Q: The target is a DUF4332 domain-containing protein from Saprospirales: MPNNLPNDPRDLKVIEGIGPKTEEILKEHGISNWIELSKTDVEHLRAILRSKGAPFSILDPTTWPEQARLAANAEWERLKQYQDYLIGGRG

The starting minibinder is: SEEDRELLEFIRANPEKFPGADTSKTTPRALREWRRMLGRMIDPISPEELKAAARRAAEARAKQ

Here is the predicted structure of the unmutated complex.
């Protein structure tokens, strides 16, 4: 029974760094779910953000495809560990 | 880089939004942290939405 699963695969906001506006931008460019984002090159994401100009062009999408891959594979504990690492600072 | 320069300009124009930021010390770690803060600033997730997302992720882990 596919009821209210806690995660909607079209909800890109589970990814650290992506909020509602960024989610909308990515969906406008054909990236609408975790699987698609996980397969998108970082440079393609950067080009999308650059096309929106500042301040979106300043965002760093480097970690978004890997986070999306973890979400798509339901590796939620690994995703949380990765996000904690990203937030806690990589030296 | 050009993006780092834009980030620094934004921080300097909005110092109250980046408490404790010292733009005279630009390490790669600091730049990543400031970019993350910028993303939350221009594209915020509401506190309620953030809590709901965290709850949903925890429930998904429990169901695996």

What is the site like?

A: On the target, it includes Glu16 and Gly17, a helix start at Gly19, Pro20 and Lys21, a largely hydrophobic stretch from Ala54 to Asp60, and Leu86 through Gly89. All structures and binding outcomes here are computed rather than measured.

Q: What does Glu3Thr do in the binder's first helix?

A: It is predicted to strengthen binding, and this design becomes the running best. The starting binder cannot be placed reliably, whereas this one docks with Thr3 grazing target Arg50, Ser57 and Ile58. Such faint contacts do not explain the gain.

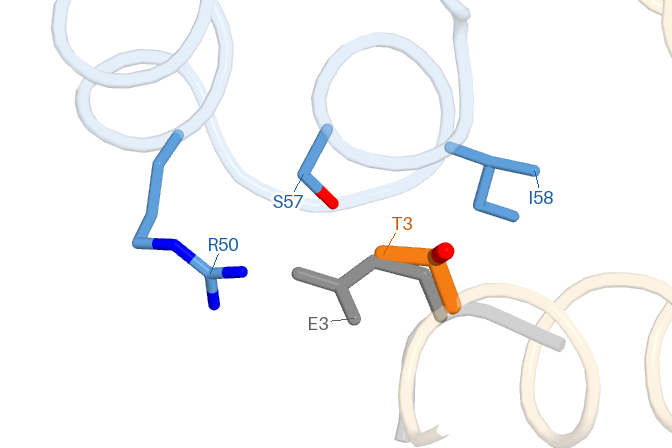
Glu3Thr near target Arg50, Ser57 and Ile58, with the old side chain gray, the new one orange and target residues blue. In every panel, a dashed line is a polar contact in that particular model; some don't hold up in repeat predictions, and the text doesn't count them.

Q: What about adding Arg32Phe, Gly39Val and Pro44Arg in the second helix?

A: The design is predicted to bind better, and all three carry forward. Binder Arg32 only brushes target Arg90 and Gly91, while Phe32 rests against target Glu16, Leu86 and Ile87. Binder Val39 meets target Gly17, and binder Arg44 has no lasting partner.

The pose shifts, bringing binder Phe10 onto target Pro55 and Ile58, and binder Leu38 onto target Leu59, at the cost of some contacts with target Gly19 and Lys21. Better hydrophobic burial may explain the gain, but no substitution can be credited alone.

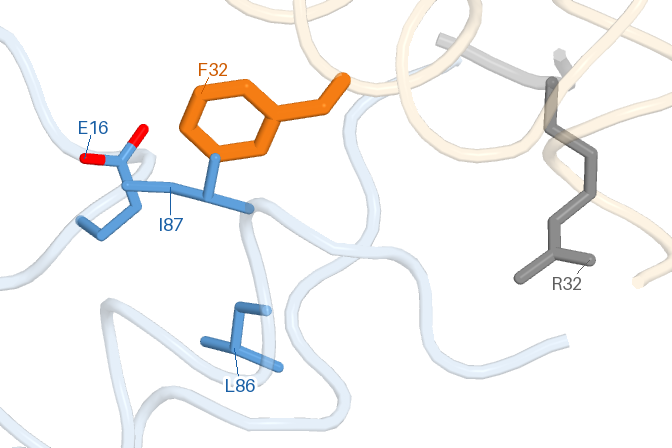
Arg32Phe beside target Glu16, Leu86 and Ile87, with the old binder overlaid on the new pose.

Q: And Arg61Lys in the third helix?

A: It is predicted to be harmless, and the running best stays. Binder Arg61 only skims target Arg50 and Ser51, and the lysine makes no steady contact, so there seems little to lose.

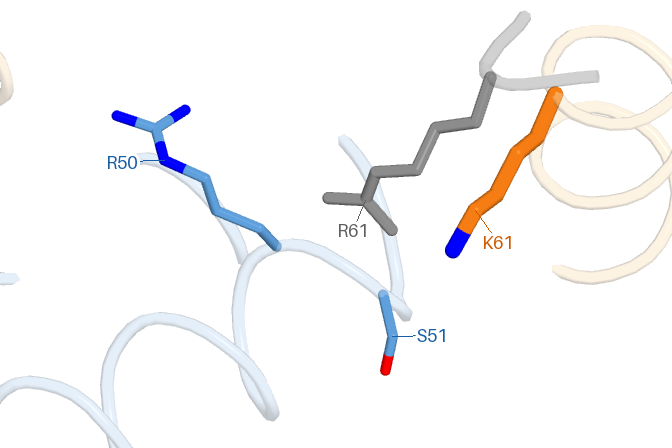
Arg61Lys near target Arg50 and Ser51.

Q: How do Glu6Met, Phe32Tyr and Arg35Glu fare together?

A: They are predicted to weaken binding and are dropped. Binder position 6 trades a salt bridge with target Arg50 for contact with target Ser57 and Ile58. Binder Tyr32 hydrogen-bonds to target Glu16 but leaves target Leu86. Binder position 35 swaps a hydrogen bond to the target's Ile58 backbone for a salt bridge with target Arg90. The new interactions may not repay the old, though the blame cannot be divided.

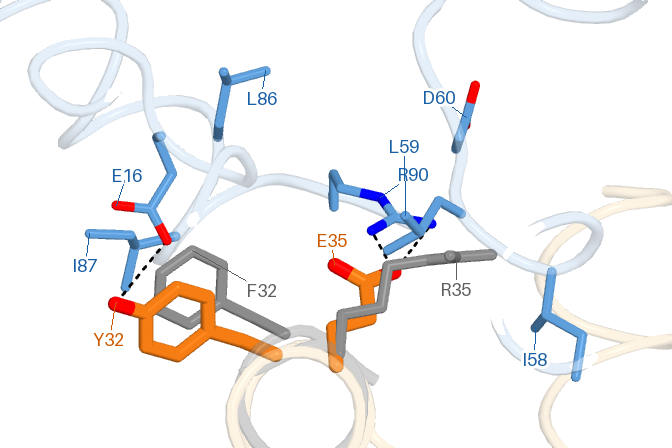
Phe32Tyr and Arg35Glu among target residues including Glu16, Ile58, Leu86 and Arg90.

Q: What happens with Met41Arg in the second helix?

A: This design is predicted to bind worse, so methionine stays. Binder Met41 lies against target Pro55, whereas arginine finds no stable partner, and binder Leu38 and Phe32 lose touch with target Leu59 and Glu16, respectively. A charged side chain probably suits this hydrophobic edge poorly.

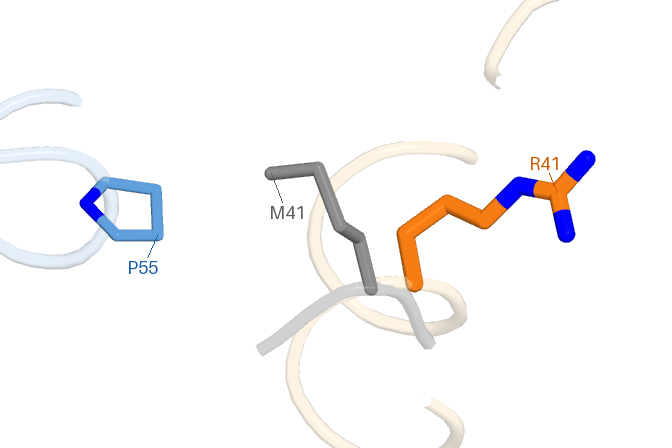
Met41Arg beside target Pro55.

Q: What of Glu6Tyr, Phe10Trp and Asp43Lys?

A: The combination is predicted to be very harmful and is set aside. No reliable pose emerges, so only the old contacts offer clues. Binder Glu6 pairs with target Arg50, binder Phe10 covers target Pro55 and Ile58, and binder Asp43 hydrogen-bonds to the target's Lys21 backbone. Added bulk or the reversed charge could be responsible.

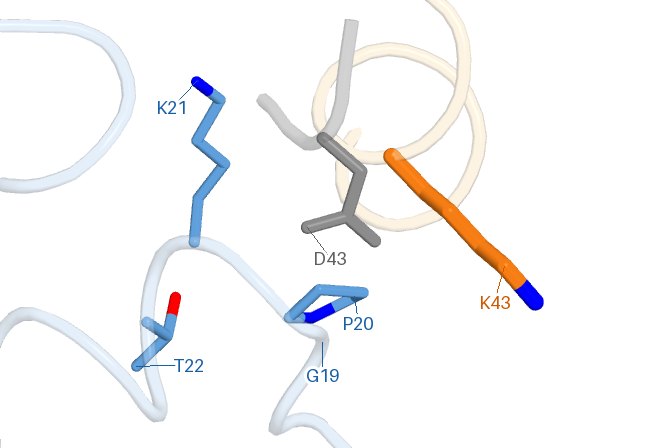
Asp43Lys near target Gly19, Pro20, Lys21 and Thr22.

Q: How does Ala57Lys in the third helix compare?

A: Predicted binding is about the same, and the running best is unchanged. The alanine lightly touches target Ser51, Lys52 and Gly53. Lysine settles against that glycine, but this peripheral contact apparently adds little.

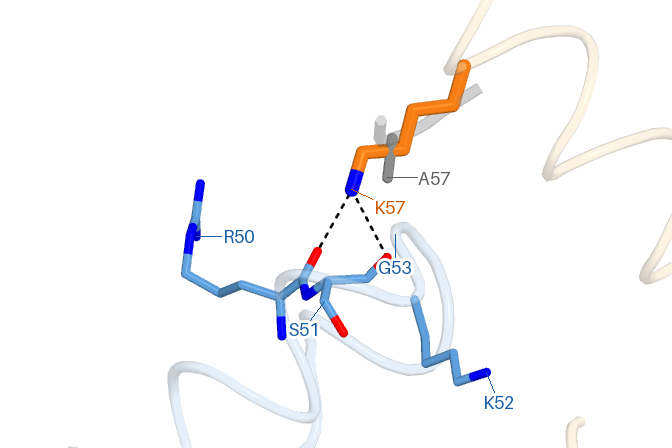
Ala57Lys near target Arg50, Ser51, Lys52 and Gly53.

Q: And Leu50Trp, in the same helix?

A: It is predicted to be harmless, but is not carried forward. Binder Leu50 contacts target Phe56, and tryptophan reaches target Pro55 as well. Meanwhile, binder Leu38 and Val39 lose target Leu59 and Gly17, respectively. There seems to be room for a larger hydrophobic group, with gains and losses perhaps cancelling.

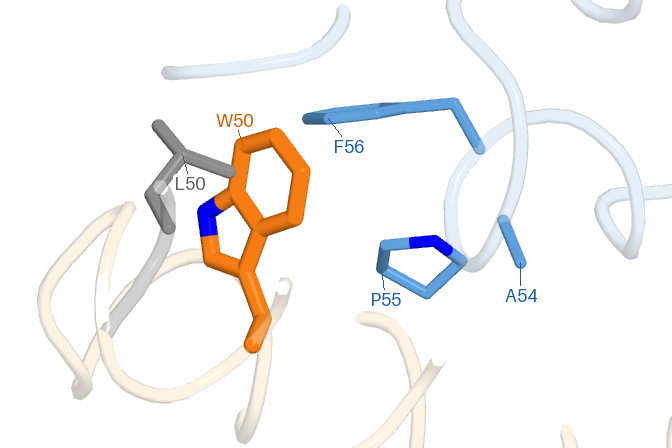
Leu50Trp beside target Ala54, Pro55 and Phe56, with the old binder overlaid on the new pose.

Q: What do Phe32Asp, Ile42Phe and Leu50Ala do?

A: They are predicted to weaken binding greatly, and none is kept. The binder no longer docks convincingly. In the running best, its Phe32 covers target Leu86 and Ile87, its Ile42 nestles among target Lys21, Pro55, Phe56 and Leu59, and its Leu50 meets target Phe56. Charging the first, enlarging the second or shrinking the third could each spoil hydrophobic packing.

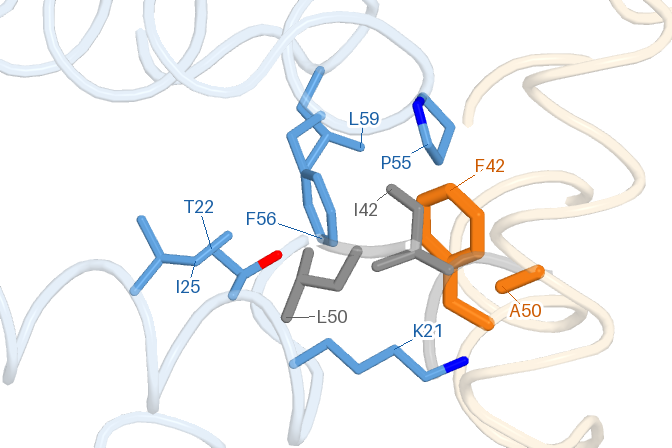
Ile42Phe and Leu50Ala among target residues including Lys21, Pro55, Phe56 and Leu59.

Q: What about Ile45Asn, in the loop after the second helix?

A: This design is predicted to bind far better and becomes the running best. Binder Ile45 leans on target Pro55 and Phe56, while Asn45 instead makes a backbone hydrogen bond to target Lys21. Binder Ile42 gains one to that lysine too, and binder Ala54 meets target Ala54, although binder Met41 leaves target Pro55. Asparagine adopts turn conformations that isoleucine resists, which may let the loop present its backbone to the lysine.

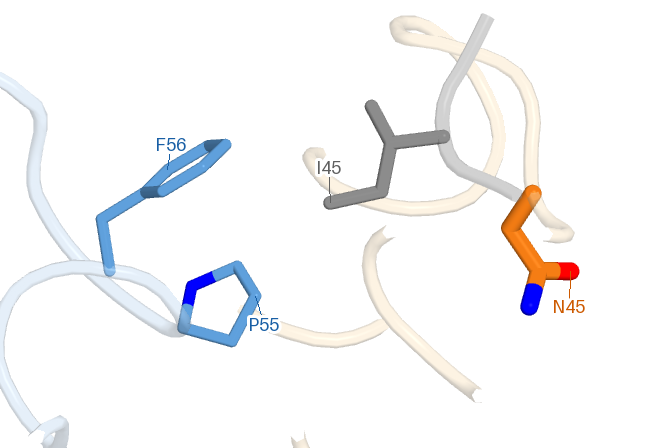
Ile45Asn near target Pro55 and Phe56.

Q: How does Phe32His do on that background?

A: It is predicted to make little difference, so phenylalanine stays. Histidine keeps the contacts with target Glu16, Leu86 and Ile87 and adds a hydrogen bond to that leucine's backbone. Either flat ring appears to fit this surface.

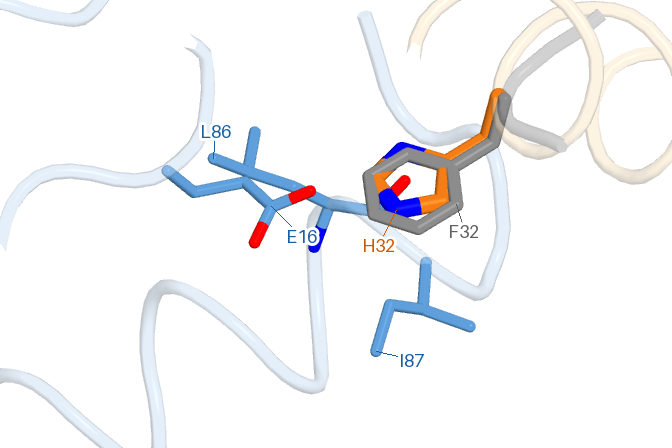
Phe32His beside target Glu16, Leu86 and Ile87.

Q: And Thr3Glu, Phe32Arg and Leu50Ala together?

A: They are predicted to be very harmful, and the running best stands. Binder Glu3 gains a salt bridge with target Arg46. Binder Arg32 gives up the ring's packing for hydrogen bonds to the backbone of target Leu86 and Gly89. Binder Ala50 retains target Pro55 but loses target Phe56. The polar gains probably cannot replace the lost hydrophobic contact, though no substitution is isolated.

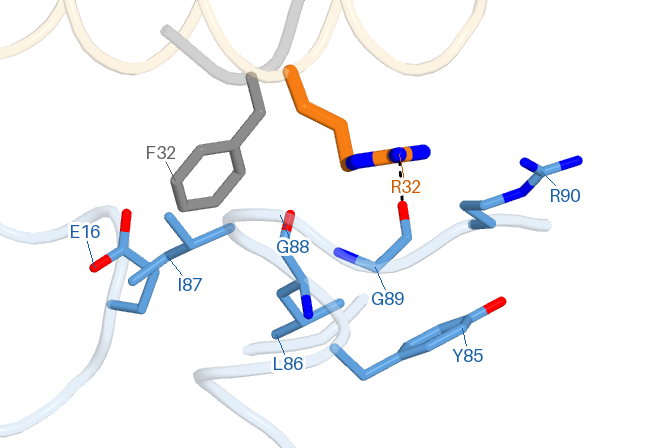
Phe32Arg near target Glu16 and Tyr85 through Arg90.

Q: What does Ile42Asp do in the second helix?

A: It is predicted to weaken binding and is not kept. Aspartate forms extra hydrogen bonds with target Lys21 and Thr22 but abandons target Pro55, Phe56 and Leu59. Covering that hydrophobic cluster seems to be worth more than the added bonds.

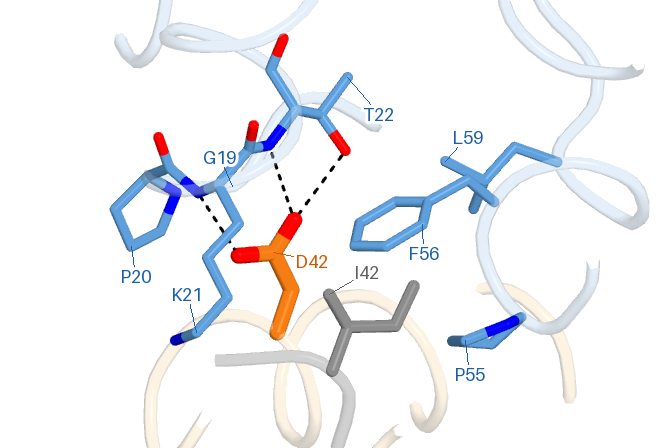
Ile42Asp among target residues including Lys21, Thr22, Pro55, Phe56 and Leu59.

Q: What about Leu50Asp?

A: The design is predicted to bind far worse, so leucine remains. Aspartate forms a salt bridge with target Lys21 and still touches target Pro55, but loses target Phe56. Since tryptophan is tolerated here, the position probably needs a sizeable nonpolar group against that ring.

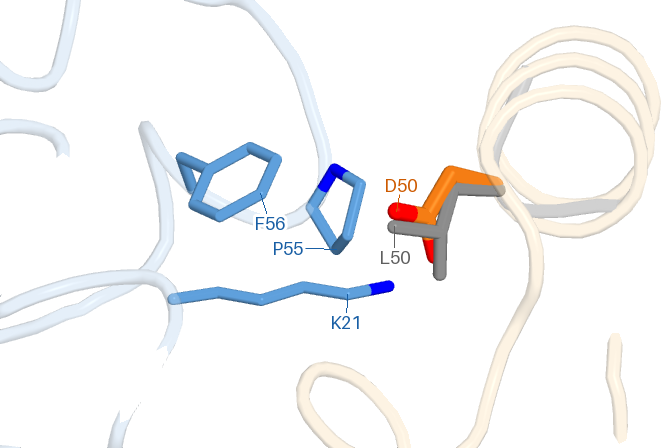
Leu50Asp beside target Lys21, Pro55 and Phe56.

Q: And Asp43Leu, late in the second helix?

A: It is predicted to weaken binding sharply and is dropped. Binder Asp43 sits against target Gly19 and Pro20 and hydrogen-bonds to the target's Lys21 backbone; leucine keeps only the proline contact. A helix start exposes backbone NH groups and favors negative charge, so aspartate likely caps the target helix in a way leucine cannot.

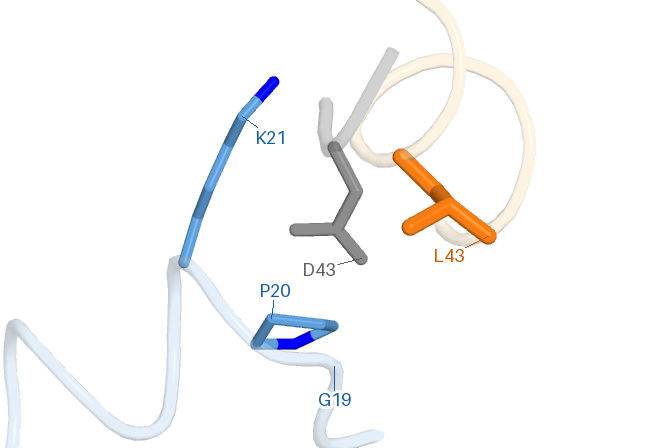
Asp43Leu beside target Gly19, Pro20 and Lys21.

Q: How do Asp43His, Asn45Leu and Leu50Ala fare?

A: This set is predicted to be very harmful and is not adopted. Binder His43 holds only target Pro20, while binder Leu45 and Ala50 scarcely reach the target. The hydrogen bonds from binder positions 42, 43 and 45 to target Lys21 disappear, as does the contact between binder position 50 and target Phe56. These losses fit the single substitutions, but their shares are unknown.

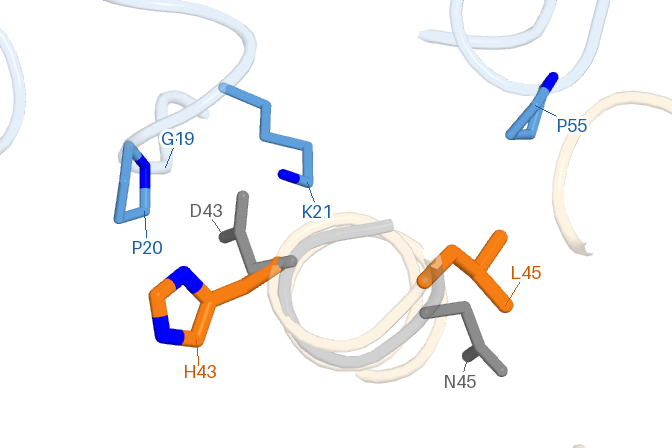
Asp43His and Asn45Leu near target Gly19, Pro20, Lys21 and Pro55.

Q: Which design is best overall?

A: The one carrying Glu3Thr, Arg32Phe, Gly39Val, Pro44Arg and Ile45Asn, which has a confidently modelled interface and is predicted to bind far better than the start: SETDRELLEFIRANPEKFPGADTSKTTPRALFEWRRMLVRMIDRNSPEELKAAARRAAEARAKQ

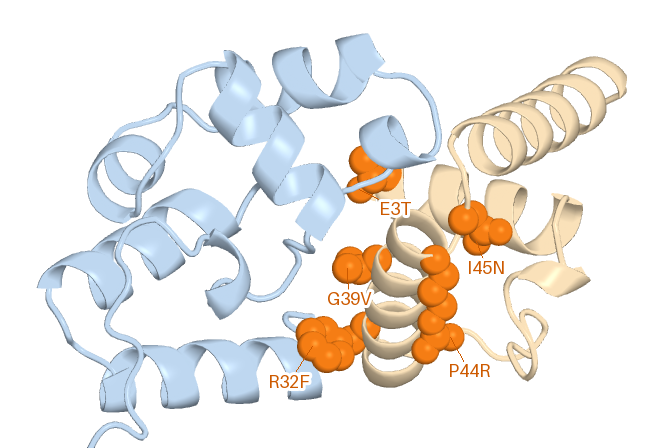
The whole complex, with the target pale blue, the binder pale orange and side chains that differ from the start as orange spheres.

Q: What does this target want from a binder?

A: The predictions favor hydrogen bonding around target Lys21, with aspartate at binder position 43 and asparagine at 45. Beside it, they favor hydrophobic cover for target Pro55, Phe56 and Leu59, with isoleucine at binder position 42 and leucine or tryptophan at 50. Phenylalanine or histidine at binder position 32 suits target Leu86 and Ile87.

Supporting contacts, not examined singly, include binder Phe10, Arg35 and Leu38 around target Ile58, and a salt bridge from binder Arg36 to target Glu16. Binder positions 57 and 61 tolerate lysine.

On the binder, the predictions disfavor aspartate at 42 or 50, arginine at 41 and leucine at 43, and they warn against trading hydrophobic cover for a new salt bridge.